Researcher: The target is a MoaD/ThiS family protein from a Chloroflexota bacterium: MITVLIPQPLRTLTNGESVLTAEGHNIRAVIRDLAPRYPELTDRLVDGSKIGRGISLAINGDVVSTGLITRVPEGAEIAIVPQISGGSRDYRPAVSTAIEAVKPCR

The starting antibody Fv, numbered sequentially along each chain, is: VH: QVQLVQSGAEVKKPGASVKVSCKAFGYDSNLRLLHWVRQAPGQGLEWVGWINTMLLVTRYAQKFQGRVTMTRDTSISTAYMELSRLRSDDTAVYYCARYSRDLPKALDSWGQGTMVTVSS VL: DIQMTQSPSSVSASVGDRVTIACQASQYIKDYLNWYQQRPGKAPQLLIYKASNYHSGVPSRFSGSGSGTDFTLTINSLQPEDFATYYCQQGTYWDWTFGGGTKLEIK

Modelled complex:
């Protein structure tokens, strides 16, 4: 199970939910798993073969640089970070109620 | 801005299939997430479903499950809705519609509509 | 599945009148409610999004309000071009649903 953290500016696309669950072995697969439930969010997250413009993703705190094929370990936490307002450096994860930490692969 | 242009009116017999096209033009002509909505004569709007054209993921209203198929050809910026086993109560204008990224869950661009008439 | 109930189903009014249209959701939808205008023979056009926000180019005589389950669209000082059918719509859950529509006719 993958945990996906939704920043405040994008929560209208998730009906106010700040934390989602998904399955997938890479970023594309996780987004594809979310798509039936959150079509507007996933439309925002993908631009052809690339991650959508004006956002970035982090897997367990590590910023994704290799795009949609980036592998996602089991139990990972994916944070979505918007860049549009220039306030992405002020973004704080809204995970106050989220399940703690993805454990390392065993 | 995007402009959505649909295929022309169709007349079909019960039991046939129809395939309506929706082509995107303009500055932002990517299909992205596209909705289909129909309107029977003198009736209200009815959501048929959507297609995420980048991920090729679809969702259909329960009423249309098993009879509708949504596809696309991104090379010509065109989406398709095919409805099979047509009945007279499928007579309607069929619209494609798209939302802008800035307007969550709202359809701000609509095609002109395609009249599909099902009669014997 | 969320049912959207609009009232009235039709209304007759004159230019200059004030009209209010109601929309009720069968479940809590926050403020995730949109309004569309459809003129005869035309495709629907977005009017109000997220309960109370104007879409670009919408005249200020239109206003939307409400949250939760009860929403209203108000048109102040009707103009000839406002005689159309109005639909509410929700998309907070998996299937999108529209209200049954309110036809605004000239008296």

Modeller: Every structure and every effect on binding here is a computational judgement from a predicted interface, not a measurement.

Researcher: Does the antibody bind better with heavy L33Y, heavy R59G and light Y93W?

Modeller: No, predicted binding is far worse. Heavy L33 lies against target P39, E40 and D43, and its backbone hydrogen-bonds to D43, while the other two residues only graze the target. Crowding at heavy 33 is plausible, but the variant has no reliable pose to show it.

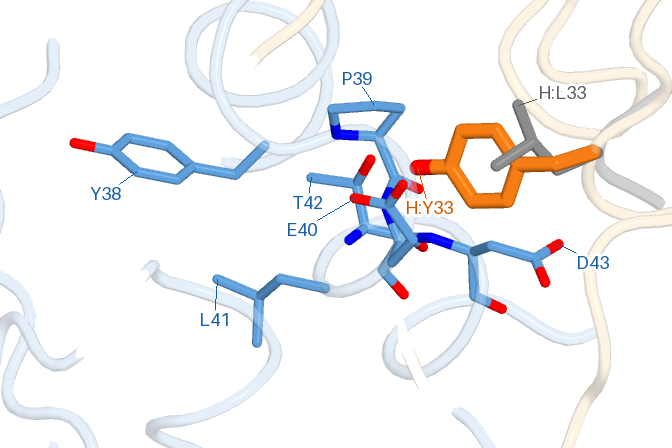
Heavy L33Y is overlaid on the earlier pose near target P39, E40 and D43, with the old side chain gray, the new one orange and target residues blue. Each close-up shows one of several predicted models, with close polar atoms joined by dashes; a bond that most other predictions lack is treated as absent in the text.

Researcher: How do heavy L33W, L55Y and R59M alter recognition?

Modeller: Predicted recognition worsens sharply, and the docking becomes uncertain. Heavy L55 normally touches target I31, so two interface leucines become larger aromatics here. Either might fit poorly.

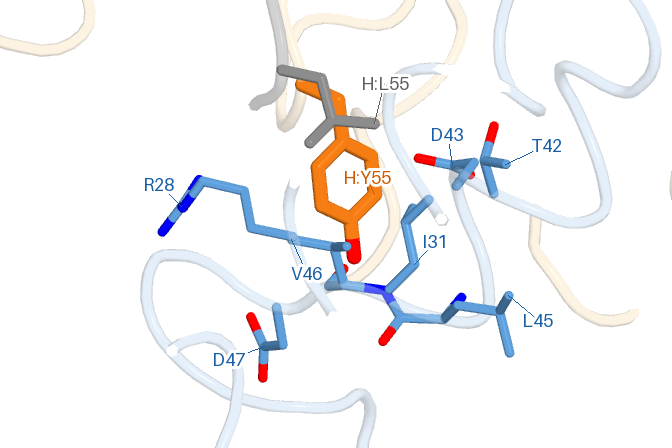
Heavy L55Y is overlaid on the earlier pose near target R28, I31 and V46.

Researcher: Is binding impaired by heavy L33N, heavy R101K and light G91N?

Modeller: Yes, severely in the prediction, which settles on no clear arrangement. Heavy R101 and light G91 start with only marginal contacts, so I suspect the loss of heavy L33's nonpolar surface, though these mutations cannot be separated.

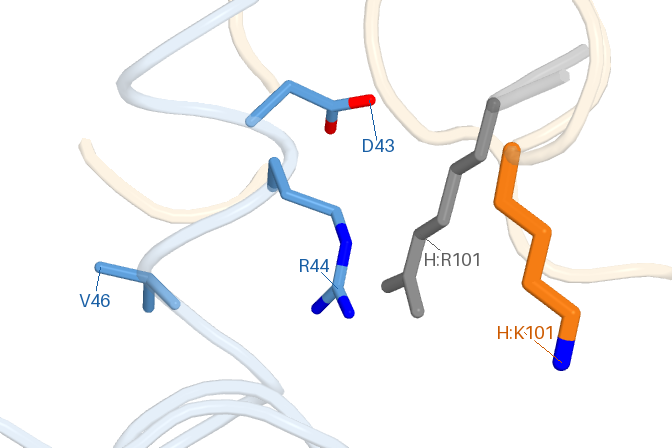
Heavy R101K is overlaid on the earlier pose beside target D43, R44 and V46.

Researcher: Does it bind better with heavy M54N?

Modeller: Yes, predicted binding is far better. Methionine rests against target V46, whereas asparagine meets target G48 and hydrogen-bonds to its backbone. A shorter polar side chain probably suits this loop's available backbone groups. This variant replaces the starting design as the template for further mutations.

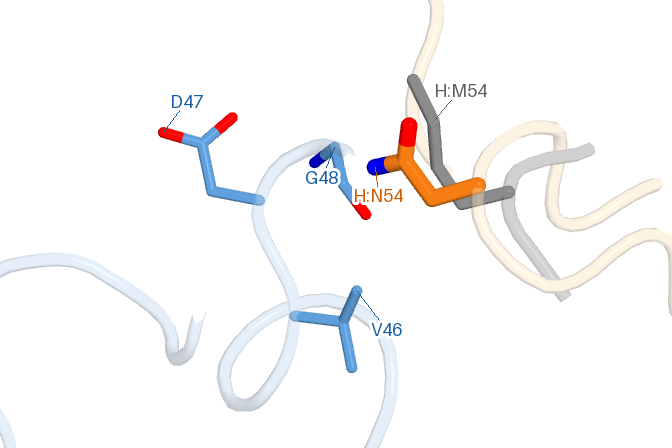
Heavy M54N is shown with target V46, D47 and G48.

Researcher: What do heavy Y27Q, L33R and W50I do to recognition?

Modeller: It is predicted to worsen greatly. Heavy R33 forms a salt bridge with target D43, but heavy R32 loses its own. The pose shifts, and heavy 50 and V57 let go of the target's helical patch at A35, P36 and P39. The new ion pair apparently cannot make up for these losses.

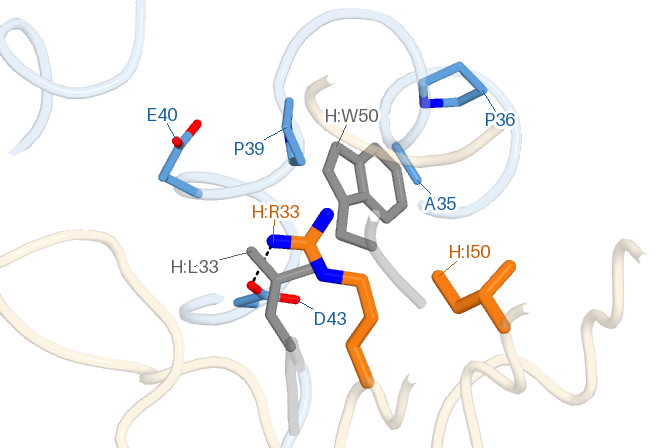
Heavy L33R and W50I are shown with target P36, P39 and D43.

Researcher: Is binding impaired by heavy W50L alone?

Modeller: Yes, modelled binding is impaired. Tryptophan spans target P36 and P39, while leucine reaches only P39. The pose shifts, bringing heavy L56 against target V95, A98 and I99 without rescuing it. A broad aromatic face likely covers the prolines better.

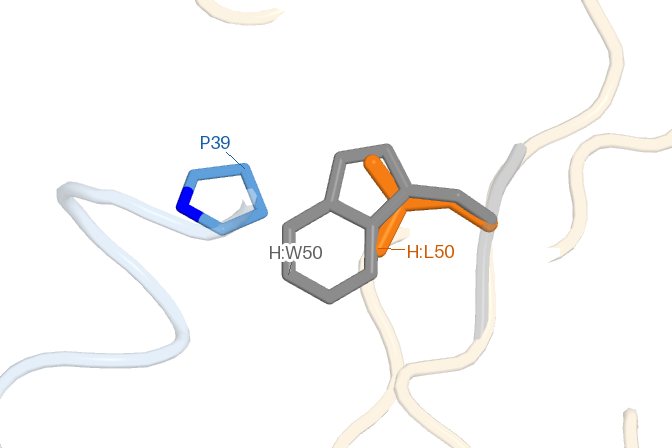
Heavy W50L is shown by target P39, with the old binder overlaid on the new pose.

Researcher: Does heavy R101N improve binding?

Modeller: No, it is predicted to stay about the same. This CDR-H3 arginine touches target R44, placing like charges together, and asparagine makes no lasting contact. Lost packing may cancel the relief from repulsion. The template keeps arginine.

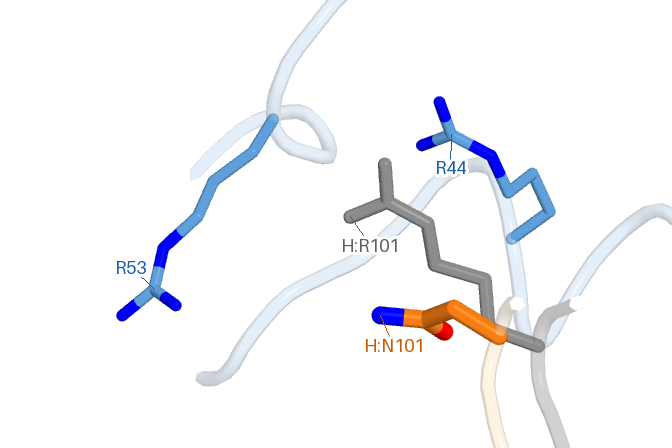
Heavy R101N is shown with target R44 and R53.

Researcher: How does heavy Y27L alter recognition?

Modeller: Computed recognition is essentially unchanged, so tyrosine stays. Neither side chain at this CDR-H1 position steadily touches the target. Heavy L33 picks up contact with target E40, without evident benefit.

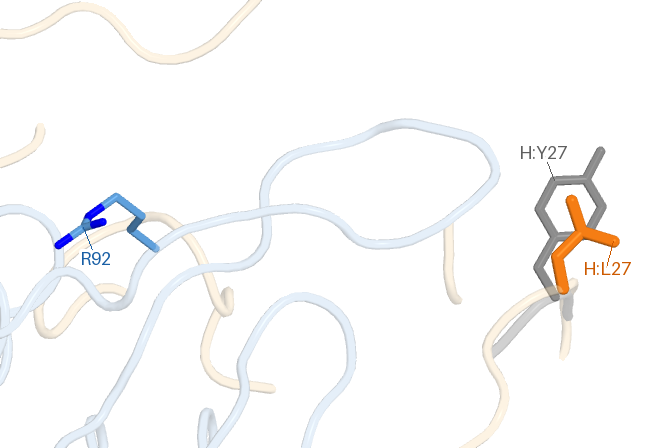
Heavy Y27L is shown with target R92.

Researcher: Do heavy Y27D, heavy R32E and light W94D impair binding?

Modeller: Yes, predicted binding is weaker. Heavy R32's salt bridge to target D43 gives way to two neighbouring negative charges, and light 94 loses contact with target R37. Both could contribute, while heavy 27 remains out of steady contact.

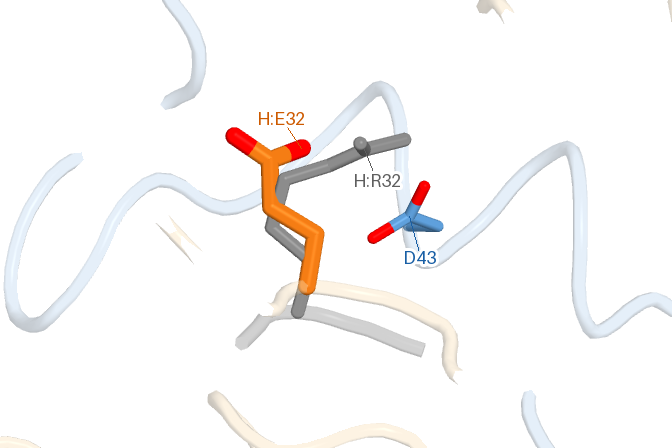
Heavy R32E is shown beside target D43.

Researcher: Does the antibody bind better with heavy L55V?

Modeller: No, it is predicted to bind far worse. This CDR-H2 leucine nestles among target I31, R32 and V46. Valine keeps the contact and backbone hydrogen bond with R32 but loses both hydrophobic partners. Leucine's extra reach seems important, as new hydrogen bonds from heavy N52 and N54 do not compensate.

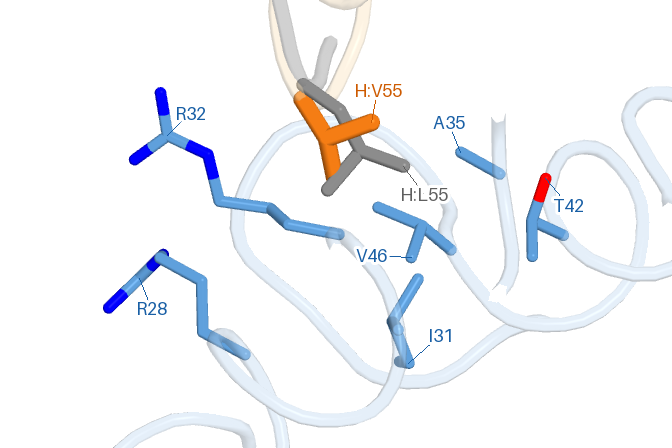
Heavy L55V is shown among target I31, R32 and V46.

Researcher: How does recognition respond to heavy Y27E, R32K and L55A?

Modeller: It deteriorates badly in the prediction, leaving no dependable pose. Lysine preserves the charge at heavy 32, but alanine is even shorter than valine at heavy 55, making lost hydrophobic contact a likely contributor.

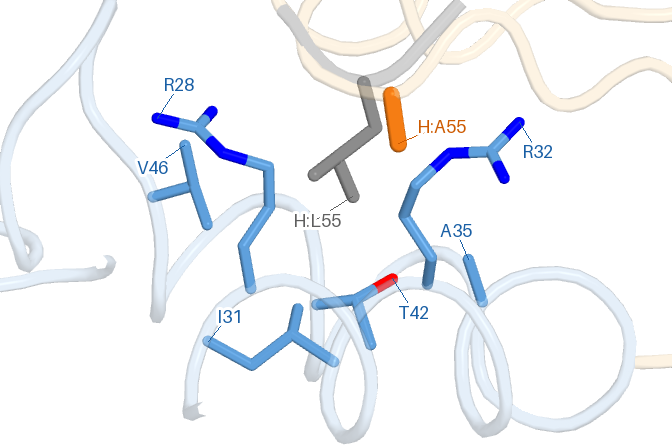
Heavy L55A is overlaid on the earlier pose among target I31, R32 and V46.

Researcher: Is binding impaired by heavy L33D, heavy P104L and light G91L?

Modeller: Yes, predicted binding falls steeply, and the antibody's placement is uncertain. In the template's pose, aspartate at heavy 33 would face acidic target D43, and replacing heavy P104 could disturb its contact with target L13. Both explanations are inferences.

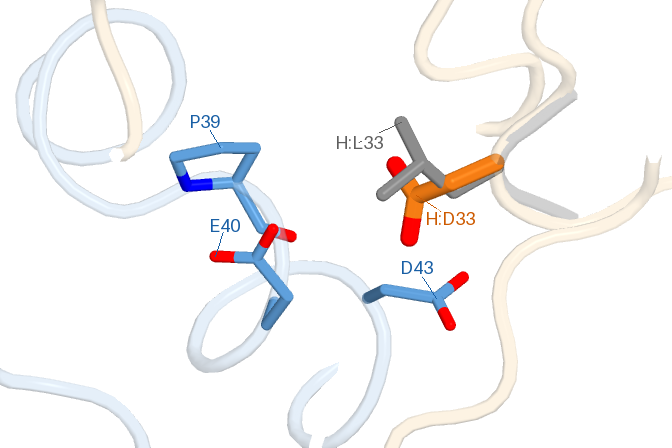
Heavy L33D is overlaid on the earlier pose near target P39, E40 and D43.

Researcher: Does it bind better with heavy N54S, heavy L56D and light T92H?

Modeller: Yes, modelled binding is better, and this becomes the template. Heavy S54 retains the hydrogen bond to target G48, touches V46 and bonds through its backbone to R28. Heavy 56 goes from grazing target R32 to making a backbone hydrogen bond with it. Light H92 keeps the backbone bond to target N15 and adds packing there. Meanwhile, heavy R101 takes over from heavy R32 in the salt bridge to target D43. No single mutation can take the credit.

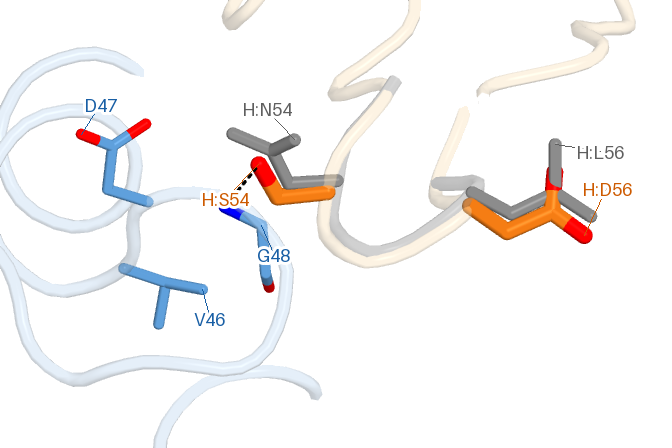
Heavy N54S and L56D are shown with target V46, D47 and G48.

Researcher: How does light W94V alter recognition?

Modeller: Predicted recognition improves, so valine joins the template. The CDR-L3 tryptophan touches target R37 and hydrogen-bonds to its backbone. Valine gives up that bond but meets both R37 and P39, while heavy K105 gains contact with target L13. The compact side chain may seat better, although heavy R59 and R101 lose polar contacts.

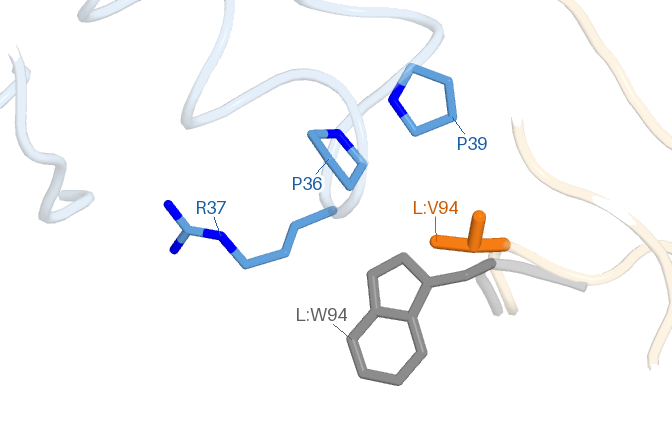
Light W94V is shown with target P36, R37 and P39.

Researcher: Do heavy W50Y, N52M and Y99D impair binding?

Modeller: Yes, expected binding is far weaker, with no trustworthy pose. Heavy Y99 lies against target E40 and D43, where aspartate could be repelled. The smaller ring at heavy 50 may also matter, as may extra bulk at heavy 52, which only brushes target T42 and D43 in the template.

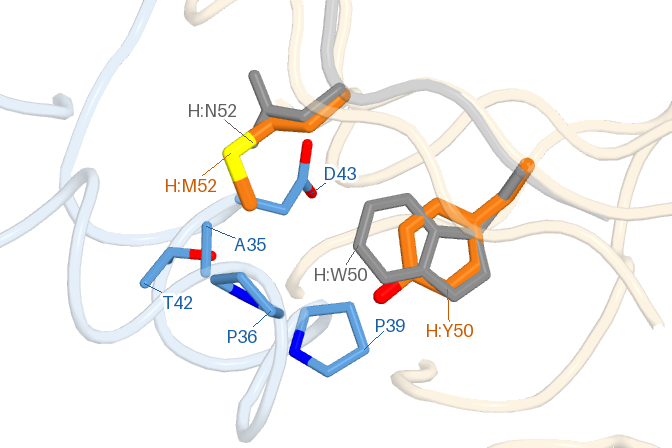
Heavy W50Y and N52M are overlaid on the earlier pose near target P36, P39, T42 and D43.

Researcher: Does it bind better with heavy N30W?

Modeller: No, predicted binding is about the same, and asparagine stays. Its hydrogen bond to target D47 disappears, and tryptophan finds no steady partner. New bonds from heavy R59 and R101 to the target backbone may offset that loss.

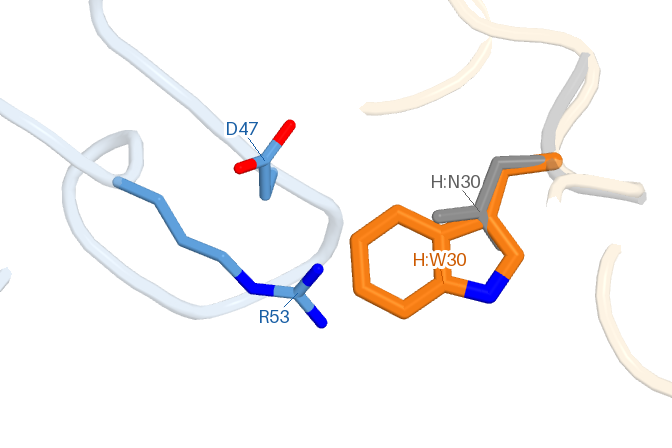
Heavy N30W is shown near target D47 and R53, with the old binder overlaid on the new pose.

Researcher: Which design ranks best overall?

Modeller: The one carrying heavy M54S and L56D with light T92H and W94V, relative to the start. Its interface is confidently modelled, and it is predicted to bind far better than the starting design: VH: QVQLVQSGAEVKKPGASVKVSCKAFGYDSNLRLLHWVRQAPGQGLEWVGWINTSLDVTRYAQKFQGRVTMTRDTSISTAYMELSRLRSDDTAVYYCARYSRDLPKALDSWGQGTMVTVSS VL: DIQMTQSPSSVSASVGDRVTIACQASQYIKDYLNWYQQRPGKAPQLLIYKASNYHSGVPSRFSGSGSGTDFTLTINSLQPEDFATYYCQQGHYVDWTFGGGTKLEIK

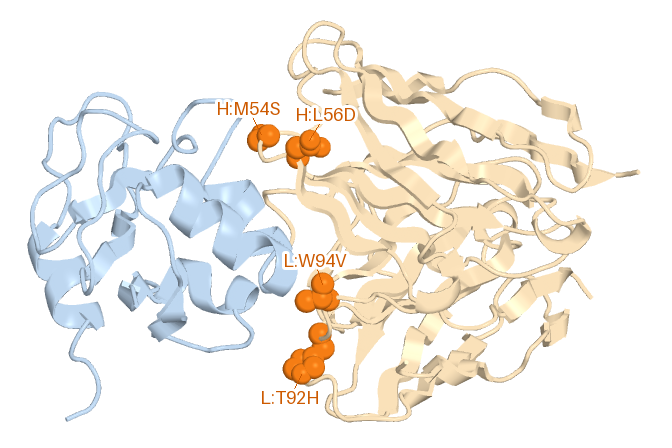
The final complex is shown with the target pale blue, the binder pale orange and side chains that differ from the start as orange spheres.

Researcher: What does this target want from a binder?

Modeller: The predictions favor well-fitted nonpolar side chains on its helices: heavy L55 reaching target I31 and the loop residue V46, heavy W50 across target P36 and P39, and compact light V94 against target R37 and P39. At heavy 54, they favor a small polar residue bonding to target G48's backbone. Single mutations support each of these choices.

Evidence for heavy L33, D56 and Y99 and light H92 comes only from combined mutations. Heavy K105, never varied, pairs with target E40, while heavy 27, 30 and 101 tolerate the single substitutions tried.

The predictions argue against shortening heavy 55 or removing the aromatic ring at heavy 50. More tentatively, they argue against replacing heavy L33 or placing acidic side chains opposite target E40 and D43.